User: Which surface does this minibinder cover on its target, a PadR family transcriptional regulator from Deinococcus?

Target: MLNDAEARVLTALREGAALVMHVRQTGRGPYYTLAGRRLSVVTLKGLEGRTLIAREGGGGHTRAAYVLTQAGAAALADWEQRRPPRPLLLP

Starting binder: GKLNFPIPARLVGKIYGYYYSLMSILRNEALLKRLRGVSRREFRRKLRRVVRKMKAKSKEEREALRFFKREAEKLFRRAKRKLEELERNQ

Modelled complex:
């Protein structure tokens, strides 16, 4: 079951926003951006652990991009049904 | 899934995201009524814009997007027919 923050991330991915992991050379853990803005590690790891997003293969060692999976799209559709949605491709 | 065509991992979430959104129109009277006055040309224009933003990077991705466009148009026609039925039965 998605919370609102998670649904915003999956919506952004569906619409083409970049979700990127940045590896830091200072020995600190990686940080993540969605459309260039910082994203919580907790939110990212929750989505990845449930396979709603996945790392795209072939990325560099300092950056990795995430994609929306079919499971993620399905979870988002279920979340949207619990709210009166504004479906895509309608005025 | 409901799309019987192989979809590369980069696009699968995006394509199914839009496809599931279109499917929801068929189950919701309020959403069906929002199609009133929406022409096939207007729908196709929006669909082409969406597909262009996905920026196919391979022959496989172009084929998947072509298949998605065909399926989305089928759903649109089905939704318009259902809207006509709804309005005839008022």
């Amino acid at each position: 079951m998605l919370n609102d923050a998670e649904a915003r991330v999956l919506t952004a991915l569906r619409e083409g926003a970049a979700l990127v992991m940045h590896v830091r050379q200072t020995g600190r853990g990686p940080y993540y951006t969605l459309a260039g803005r910082r994203l919580s590690v907790v939110t990212l790891k929750g989505l990845e652990g449930r396979t709603l997003i996945a790392r795209e293969g072939g990325g560099g060692h300092t950056r990795a991009a995430y994609v929306l999976t079919q499971a993620g799209a399905a979870a988002l559709a279920d979340w949207e049904q619990r709210r009166p949605p504004r479906p895509l491709l309608l005025p | 899934g409901k799309l019987n065509f192989p979809i590369p991992a980069r696009l699968v979430g995006k394509i199914y995201g839009y496809y599931y959104s279109l499917m929801s129109i068929l189950r919701n009277e309020a959403l069906l009524k929002r199609l009133r006055g929406v022409s096939r040309r207007e729908f196709r224009r929006k669909l082409r814009r969406v597909v262009r933003k996905m920026k196919a990077k391979s022959k496989e991705e172009r084929e998947a997007l072509r298949f998605f466009k065909r399926e989305a148009e089928k759903l649109f026609r089905r939704a318009k027919r259902k809207l006509e039925e709804l309005e005839r039965n008022q």

Expert: The 90-residue binder lays its first helix across the target's Arg14, the strand at Leu68 and the helix face from Gln70 to Ala77. Its second and third helices help hold the target's tail, which is rich in proline and leucine. Every structure and effect described here comes from computational prediction, with nothing measured.

User: What does K46W do to the binder?

Expert: It is expected to enhance affinity, so this mutant becomes the reference, the best design so far and the base for further edits. In helix 3, Lys46 rests against the target's Leu89. Tryptophan keeps that contact, hydrogen bonds to the Leu89 backbone and reaches Pro91, and its broad ring plausibly suits this nonpolar tail. Elsewhere, binder Ser21 and Arg34 gain hydrogen bonds to the target.

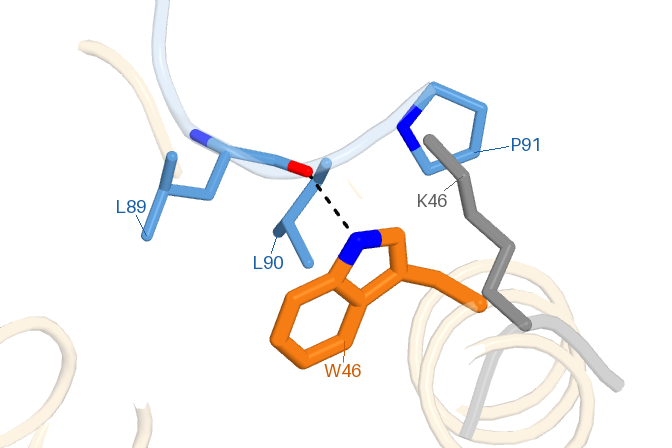
K46W beside target Leu89, Leu90 and Pro91, with the old side chain gray, the new one orange and target residues blue. Each close-up shows one of several predicted models, with close polar atoms joined by dashes; the text counts only contacts that most of the models share.

User: And K14R?

Expert: This mutant ranks far higher and is the new reference. In helix 1, the binder's Lys14 lies against the target's Arg14. Arginine stays there and adds a hydrogen bond to that residue's backbone. Its guanidinium group is well shaped to donate to carbonyls, which may explain the gain even as binder Ile25 and Leu35 lose contact with target Leu88.

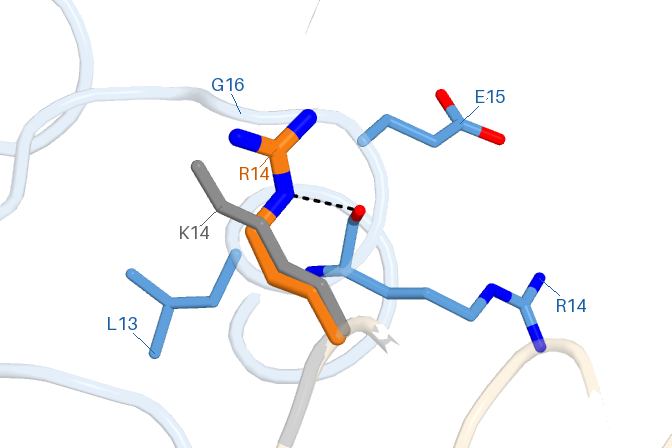
K14R beside target Leu13, Arg14, Glu15 and Gly16.

User: How does G13K fare?

Expert: It is expected to reduce affinity sharply, and the reference stands. Gly13 in helix 1 forms a backbone-to-backbone hydrogen bond with target Leu68. With lysine, the prediction finds no reliable binding arrangement. Such a close approach of backbones probably leaves little room for a side chain.

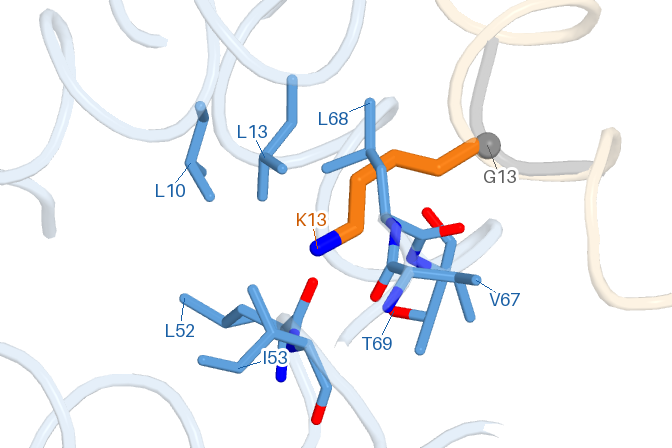
G13K laid onto the earlier design's pose, near target Val67, Leu68 and Thr69.

User: What about G13V?

Expert: It also ranks far lower. Valine is shorter and uncharged, yet the binder again cannot be placed with confidence, suggesting that lysine's charge is not the sole problem beside target Leu68.

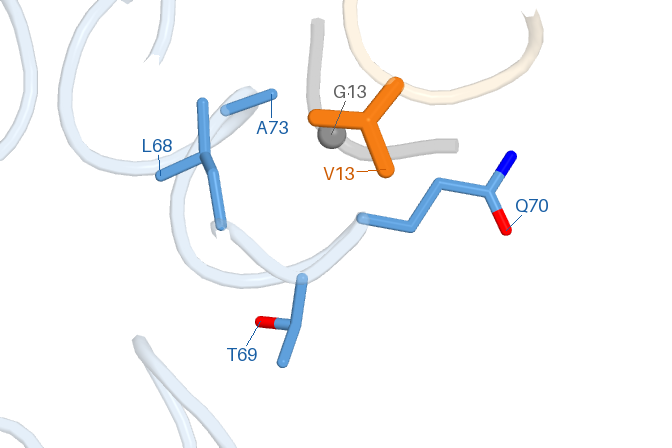
G13V near target Leu68, Thr69, Gln70 and Ala73.

User: What happens with L31V?

Expert: The ranking is about the same, so leucine stays. Either side chain at this helix 2 position meets target Pro85, and the smaller one seems sufficient for that contact.

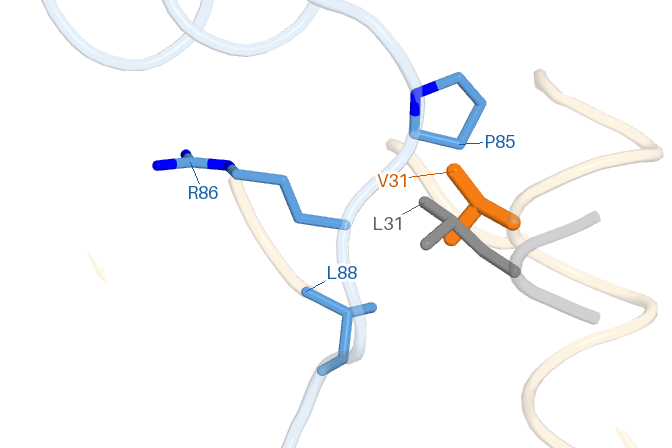
L31V near target Pro85, Arg86 and Leu88.

User: And S21M together with L31R?

Expert: The pair is expected to enhance affinity, and both edits enter the reference. In helix 1, Ser21 hydrogen bonds to target Arg14 and Glu80, whereas methionine only grazes them and Leu88. Arg31 keeps leucine's contact with target Pro85 and adds hydrogen bonds to the backbone of Glu80 and Arg83. The binder's Arg14 also gains a bond to the target's Glu15 backbone. The new bonds may outweigh those lost, but neither edit can be credited alone.

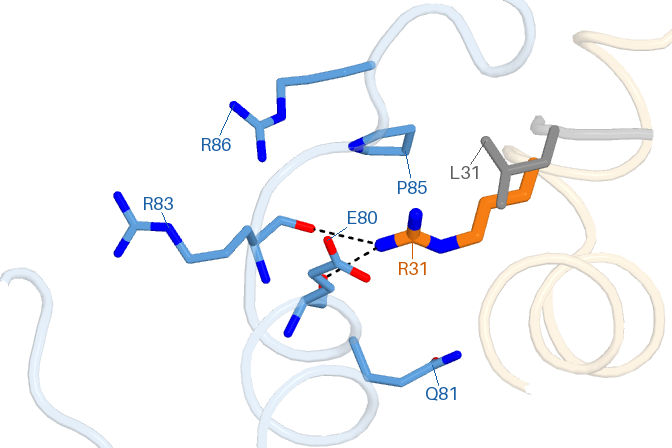
L31R near target Glu80, Gln81, Arg83 and Pro85.

User: What is the effect of R27Y?

Expert: Predicted affinity hardly moves, and the edit is set aside. Arg27 in helix 1 only brushes target Gln81, and tyrosine finds no lasting partner, although binder Ser24 now meets Gln81. The position appears peripheral.

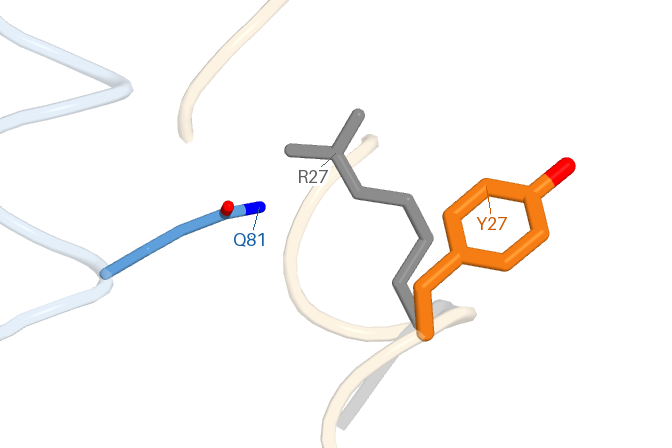
R27Y near target Gln81.

User: How about I25V?

Expert: This mutant ranks about level with the reference, which keeps isoleucine. Both residues sit against target Leu88 from helix 1, so the extra carbon seems to add little.

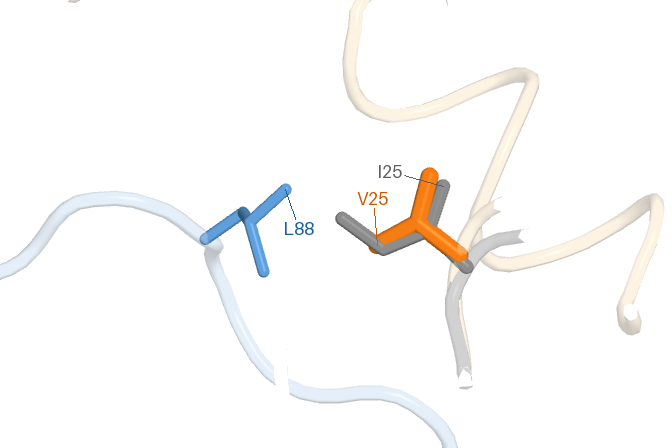
I25V beside target Leu88.

User: What do A9K and L35A do together?

Expert: They leave expected affinity essentially unchanged, and neither is kept. Ala9 in helix 1 skims target Val67 and Leu68, while lysine lies against Val67 and hydrogen bonds to the Arg55 backbone. In helix 2, Ala35 settles against target Leu88, which leucine only grazes. These added contacts bring no clear net benefit.

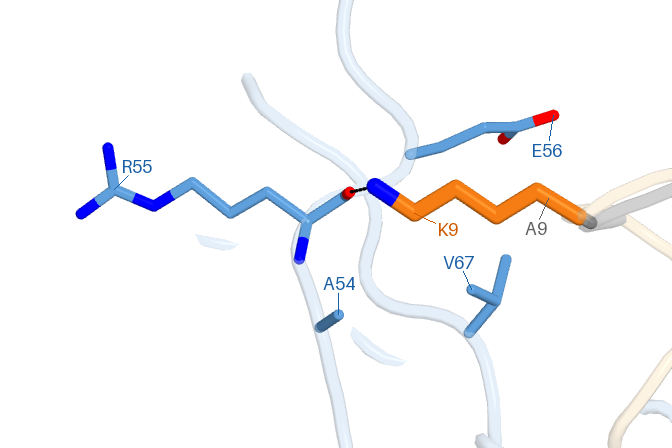
A9K near target Ala54, Arg55, Glu56 and Val67.

User: And G13Y?

Expert: It ranks far below the reference. Where glycine bonds to the backbone of target Leu68, the aromatic ring probably cannot fit, and no dependable complex is predicted.

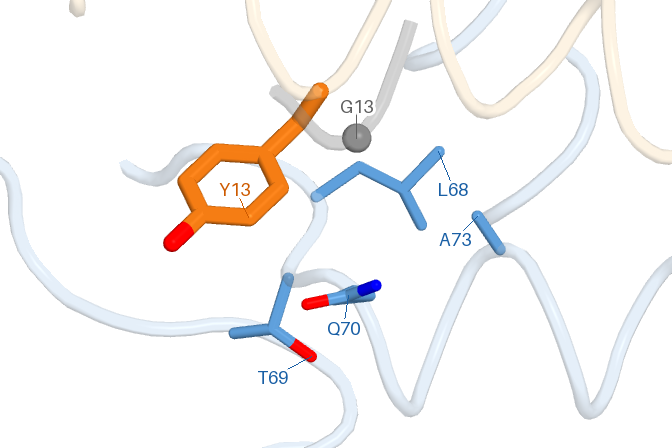
G13Y near target Leu68, Thr69, Gln70 and Ala73.

User: What about G13V with Y20I?

Expert: This combination is expected to reduce affinity greatly. In the reference, Tyr20 of helix 1 hydrogen bonds to target Gln70 and covers Ala73, Ala74 and Ala77. The mutant has no trustworthy placement, but neither does G13V alone, so the effect of Y20I is unresolved.

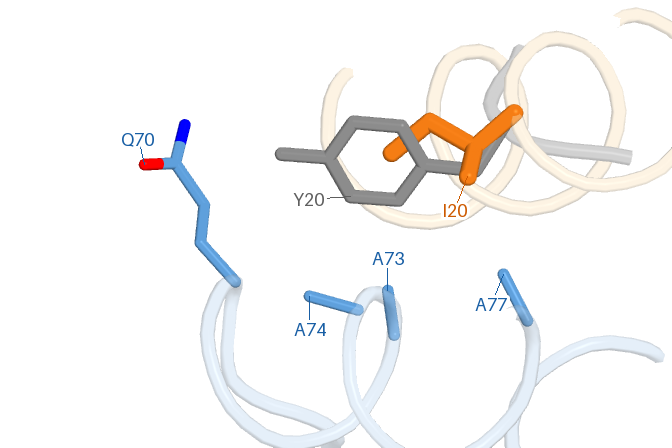
Y20I near target Gln70, Ala73, Ala74 and Ala77.

User: How does G17S compare?

Expert: It ranks much the same and is not carried forward. Gly17 in helix 1 lightly touches target Arg14 and Ala73. Serine contacts both more fully and hydrogen bonds to that arginine. This glycine site evidently has room for a small side chain.

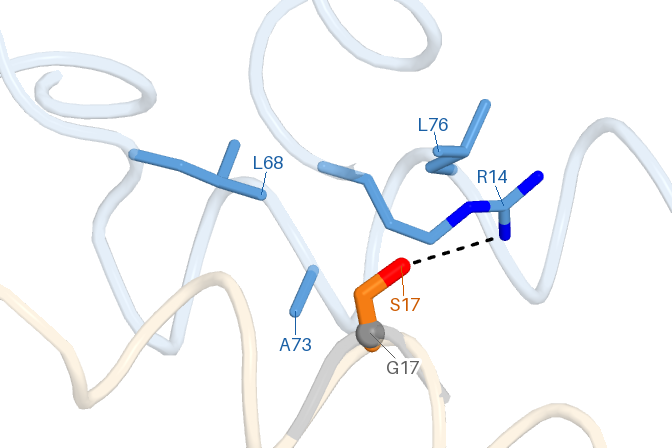
G17S near target Arg14, Leu68, Ala73 and Leu76.

User: And V12H with N28H?

Expert: The mutant ranks far lower. Val12 in helix 1 grazes target Leu68 and Gln70, and Asn28 in the following loop grazes Gln81. His12 now leans on Gln70 and His28 hydrogen bonds to Gln81, while binder Tyr20 loses target Ala77. With contacts mostly gained, they do not readily explain the drop, and neither edit can be singled out.

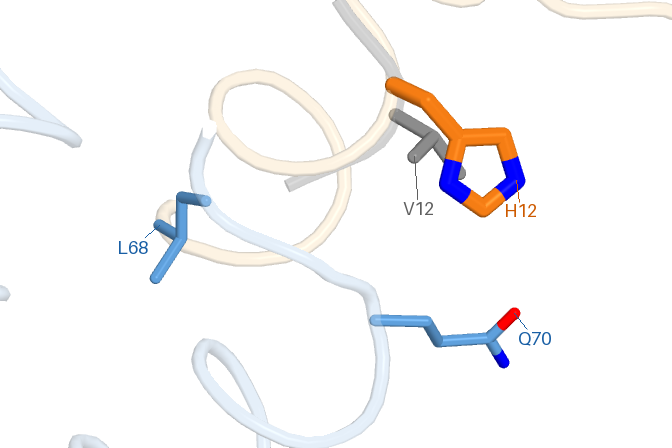
V12H near target Leu68 and Gln70.

User: What comes of R14Y with Y20I?

Expert: A large reduction in affinity is expected. The edits remove the arginine that bonds to the backbone of target Arg14 and Glu15, along with the tyrosine that covers the target's alanine patch. The binder's position becomes uncertain, and either loss could be responsible.

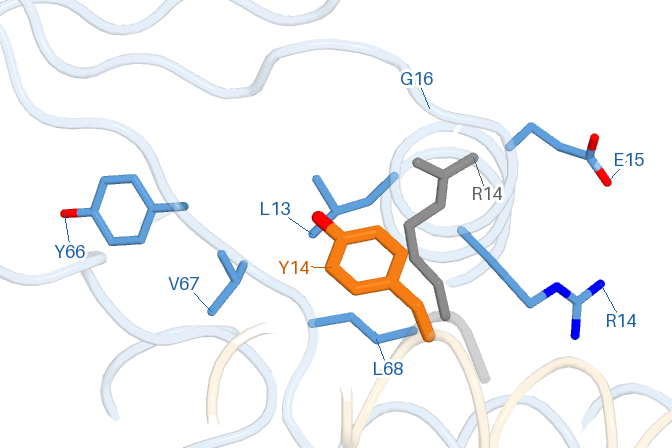
R14Y near target Leu13, Arg14, Glu15 and Gly16.

User: And G13T?

Expert: Threonine ranks far lower, with no convincing bound arrangement. Its hydroxyl offers no rescue, which fits a shortage of space at target Leu68 regardless of polarity.

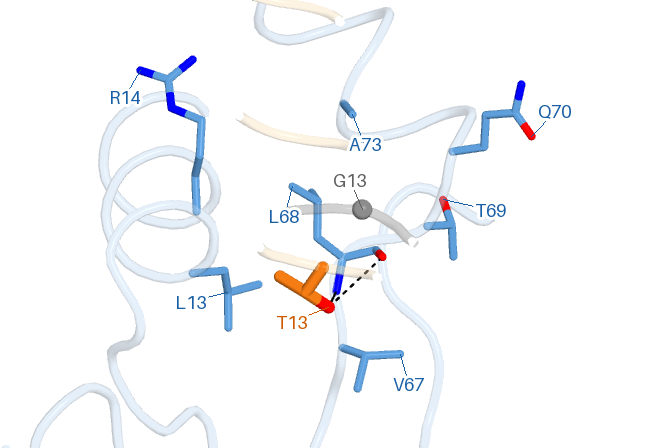
G13T near target Val67, Leu68, Thr69 and Gln70.

User: How about G13I with Y16I?

Expert: Together they are expected to reduce affinity steeply. Tyr16 in helix 1 normally rests on target Gln70, next to where binder Gly13 meets the strand. The mutant's binding mode is unresolved. Losing glycine could account for that, so this says little about Tyr16.

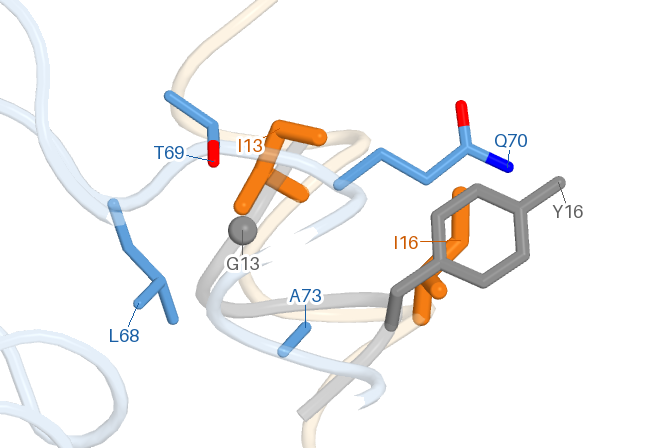
G13I and Y16I near target Leu68, Thr69, Gln70 and Ala73.

User: What about Y20E with W46F?

Expert: The pair ranks far below the reference. Glu20 retains target Ala77 but loses tyrosine's hydrogen bond to Gln70 and its contacts with Ala73 and Ala74. Phe46, like tryptophan, lies against target Leu89. A charge on the nonpolar alanine patch is a plausible cause, though the smaller ring at position 46 may contribute.

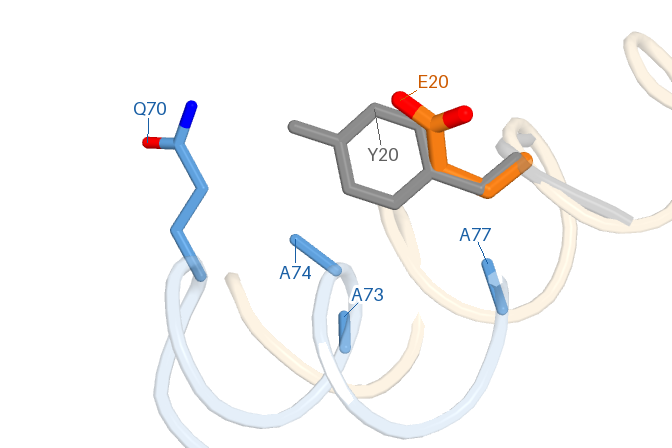
Y20E near target Gln70, Ala73, Ala74 and Ala77.

User: What does Y18D do?

Expert: It is expected to reduce affinity. Tyr18 in helix 1 lies against the target's Arg14, which aspartate scarcely reaches. The binder's Arg14 also loses its bond to the target's Glu15 backbone, although some packing appears elsewhere. The ring's reach seems more useful here than an opposite charge.

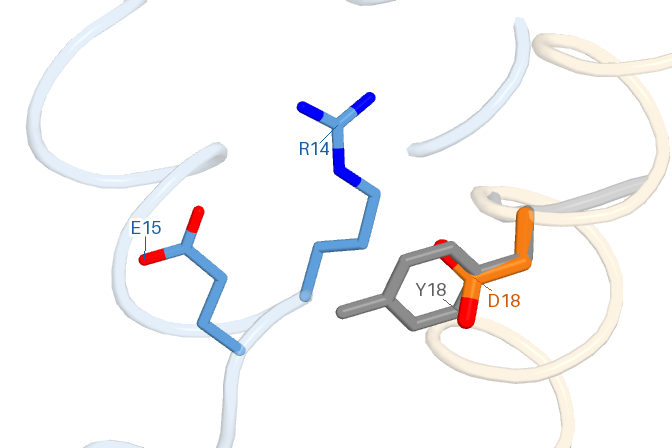
Y18D near target Arg14 and Glu15.

User: And R14E?

Expert: This mutant ranks far lower. Glutamate still touches the target's Arg14, but the hydrogen bonds to the backbone there and at Glu15 disappear. A carboxylate cannot donate to carbonyls, a likely reason for the drop despite new contacts with target Gln70 and Gln81 elsewhere.

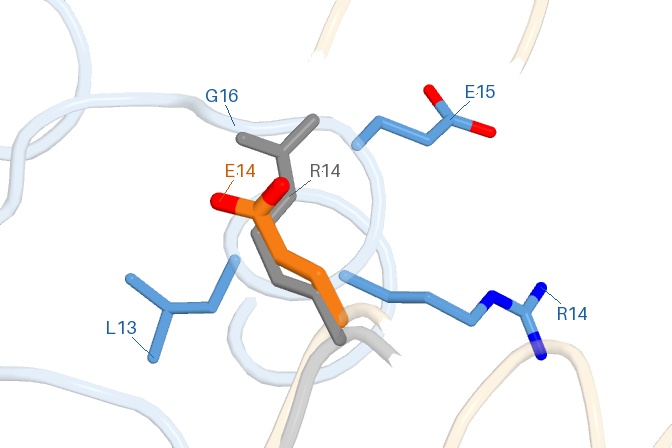
R14E beside target Leu13, Arg14, Glu15 and Gly16.

User: Which design ranks highest overall?

Expert: The reference carrying K14R, S21M, L31R and K46W ranks far above the start, and its interface is confidently predicted.

Final binder: GKLNFPIPARLVGRIYGYYYMLMSILRNEARLKRLRGVSRREFRRWLRRVVRKMKAKSKEEREALRFFKREAEKLFRRAKRKLEELERNQ

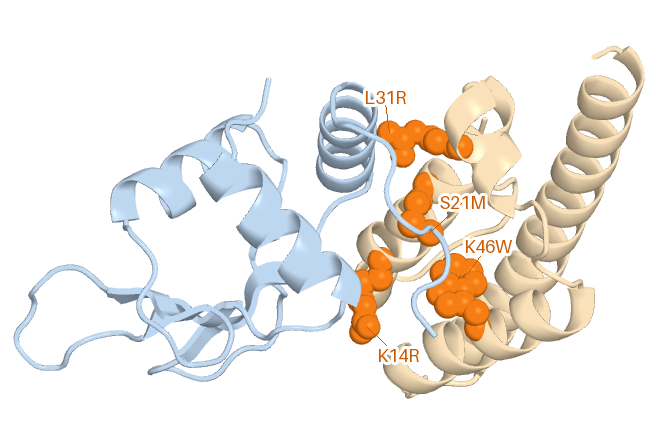
The whole final complex, with the target pale blue, the binder pale orange and side chains that differ from the start as orange spheres.

User: What does this target want from a binder?

Expert: The predictions favor a first helix that approaches closely, with glycine at position 13 against the backbone of target Leu68 and arginine at 14 donating hydrogen bonds to the backbone of target Arg14 and Glu15. They favor keeping binder Tyr18 against that target arginine. Tyr16 on target Gln70 and Tyr20 over the alanine patch also belong to the modelled interface, though they are changed only in paired edits.

Toward the target's tail, the predictions prefer tryptophan to lysine at binder position 46, against Leu89. They also favor binder Arg31, which bonds to the target's backbone, in combination with Met21. Binder positions 17, 25 and 27 tolerate the substitutions tried. The changes to avoid are a larger residue at 13, an acidic one at 14 or 18 and probably at 20, and histidines at 12 and 28 together.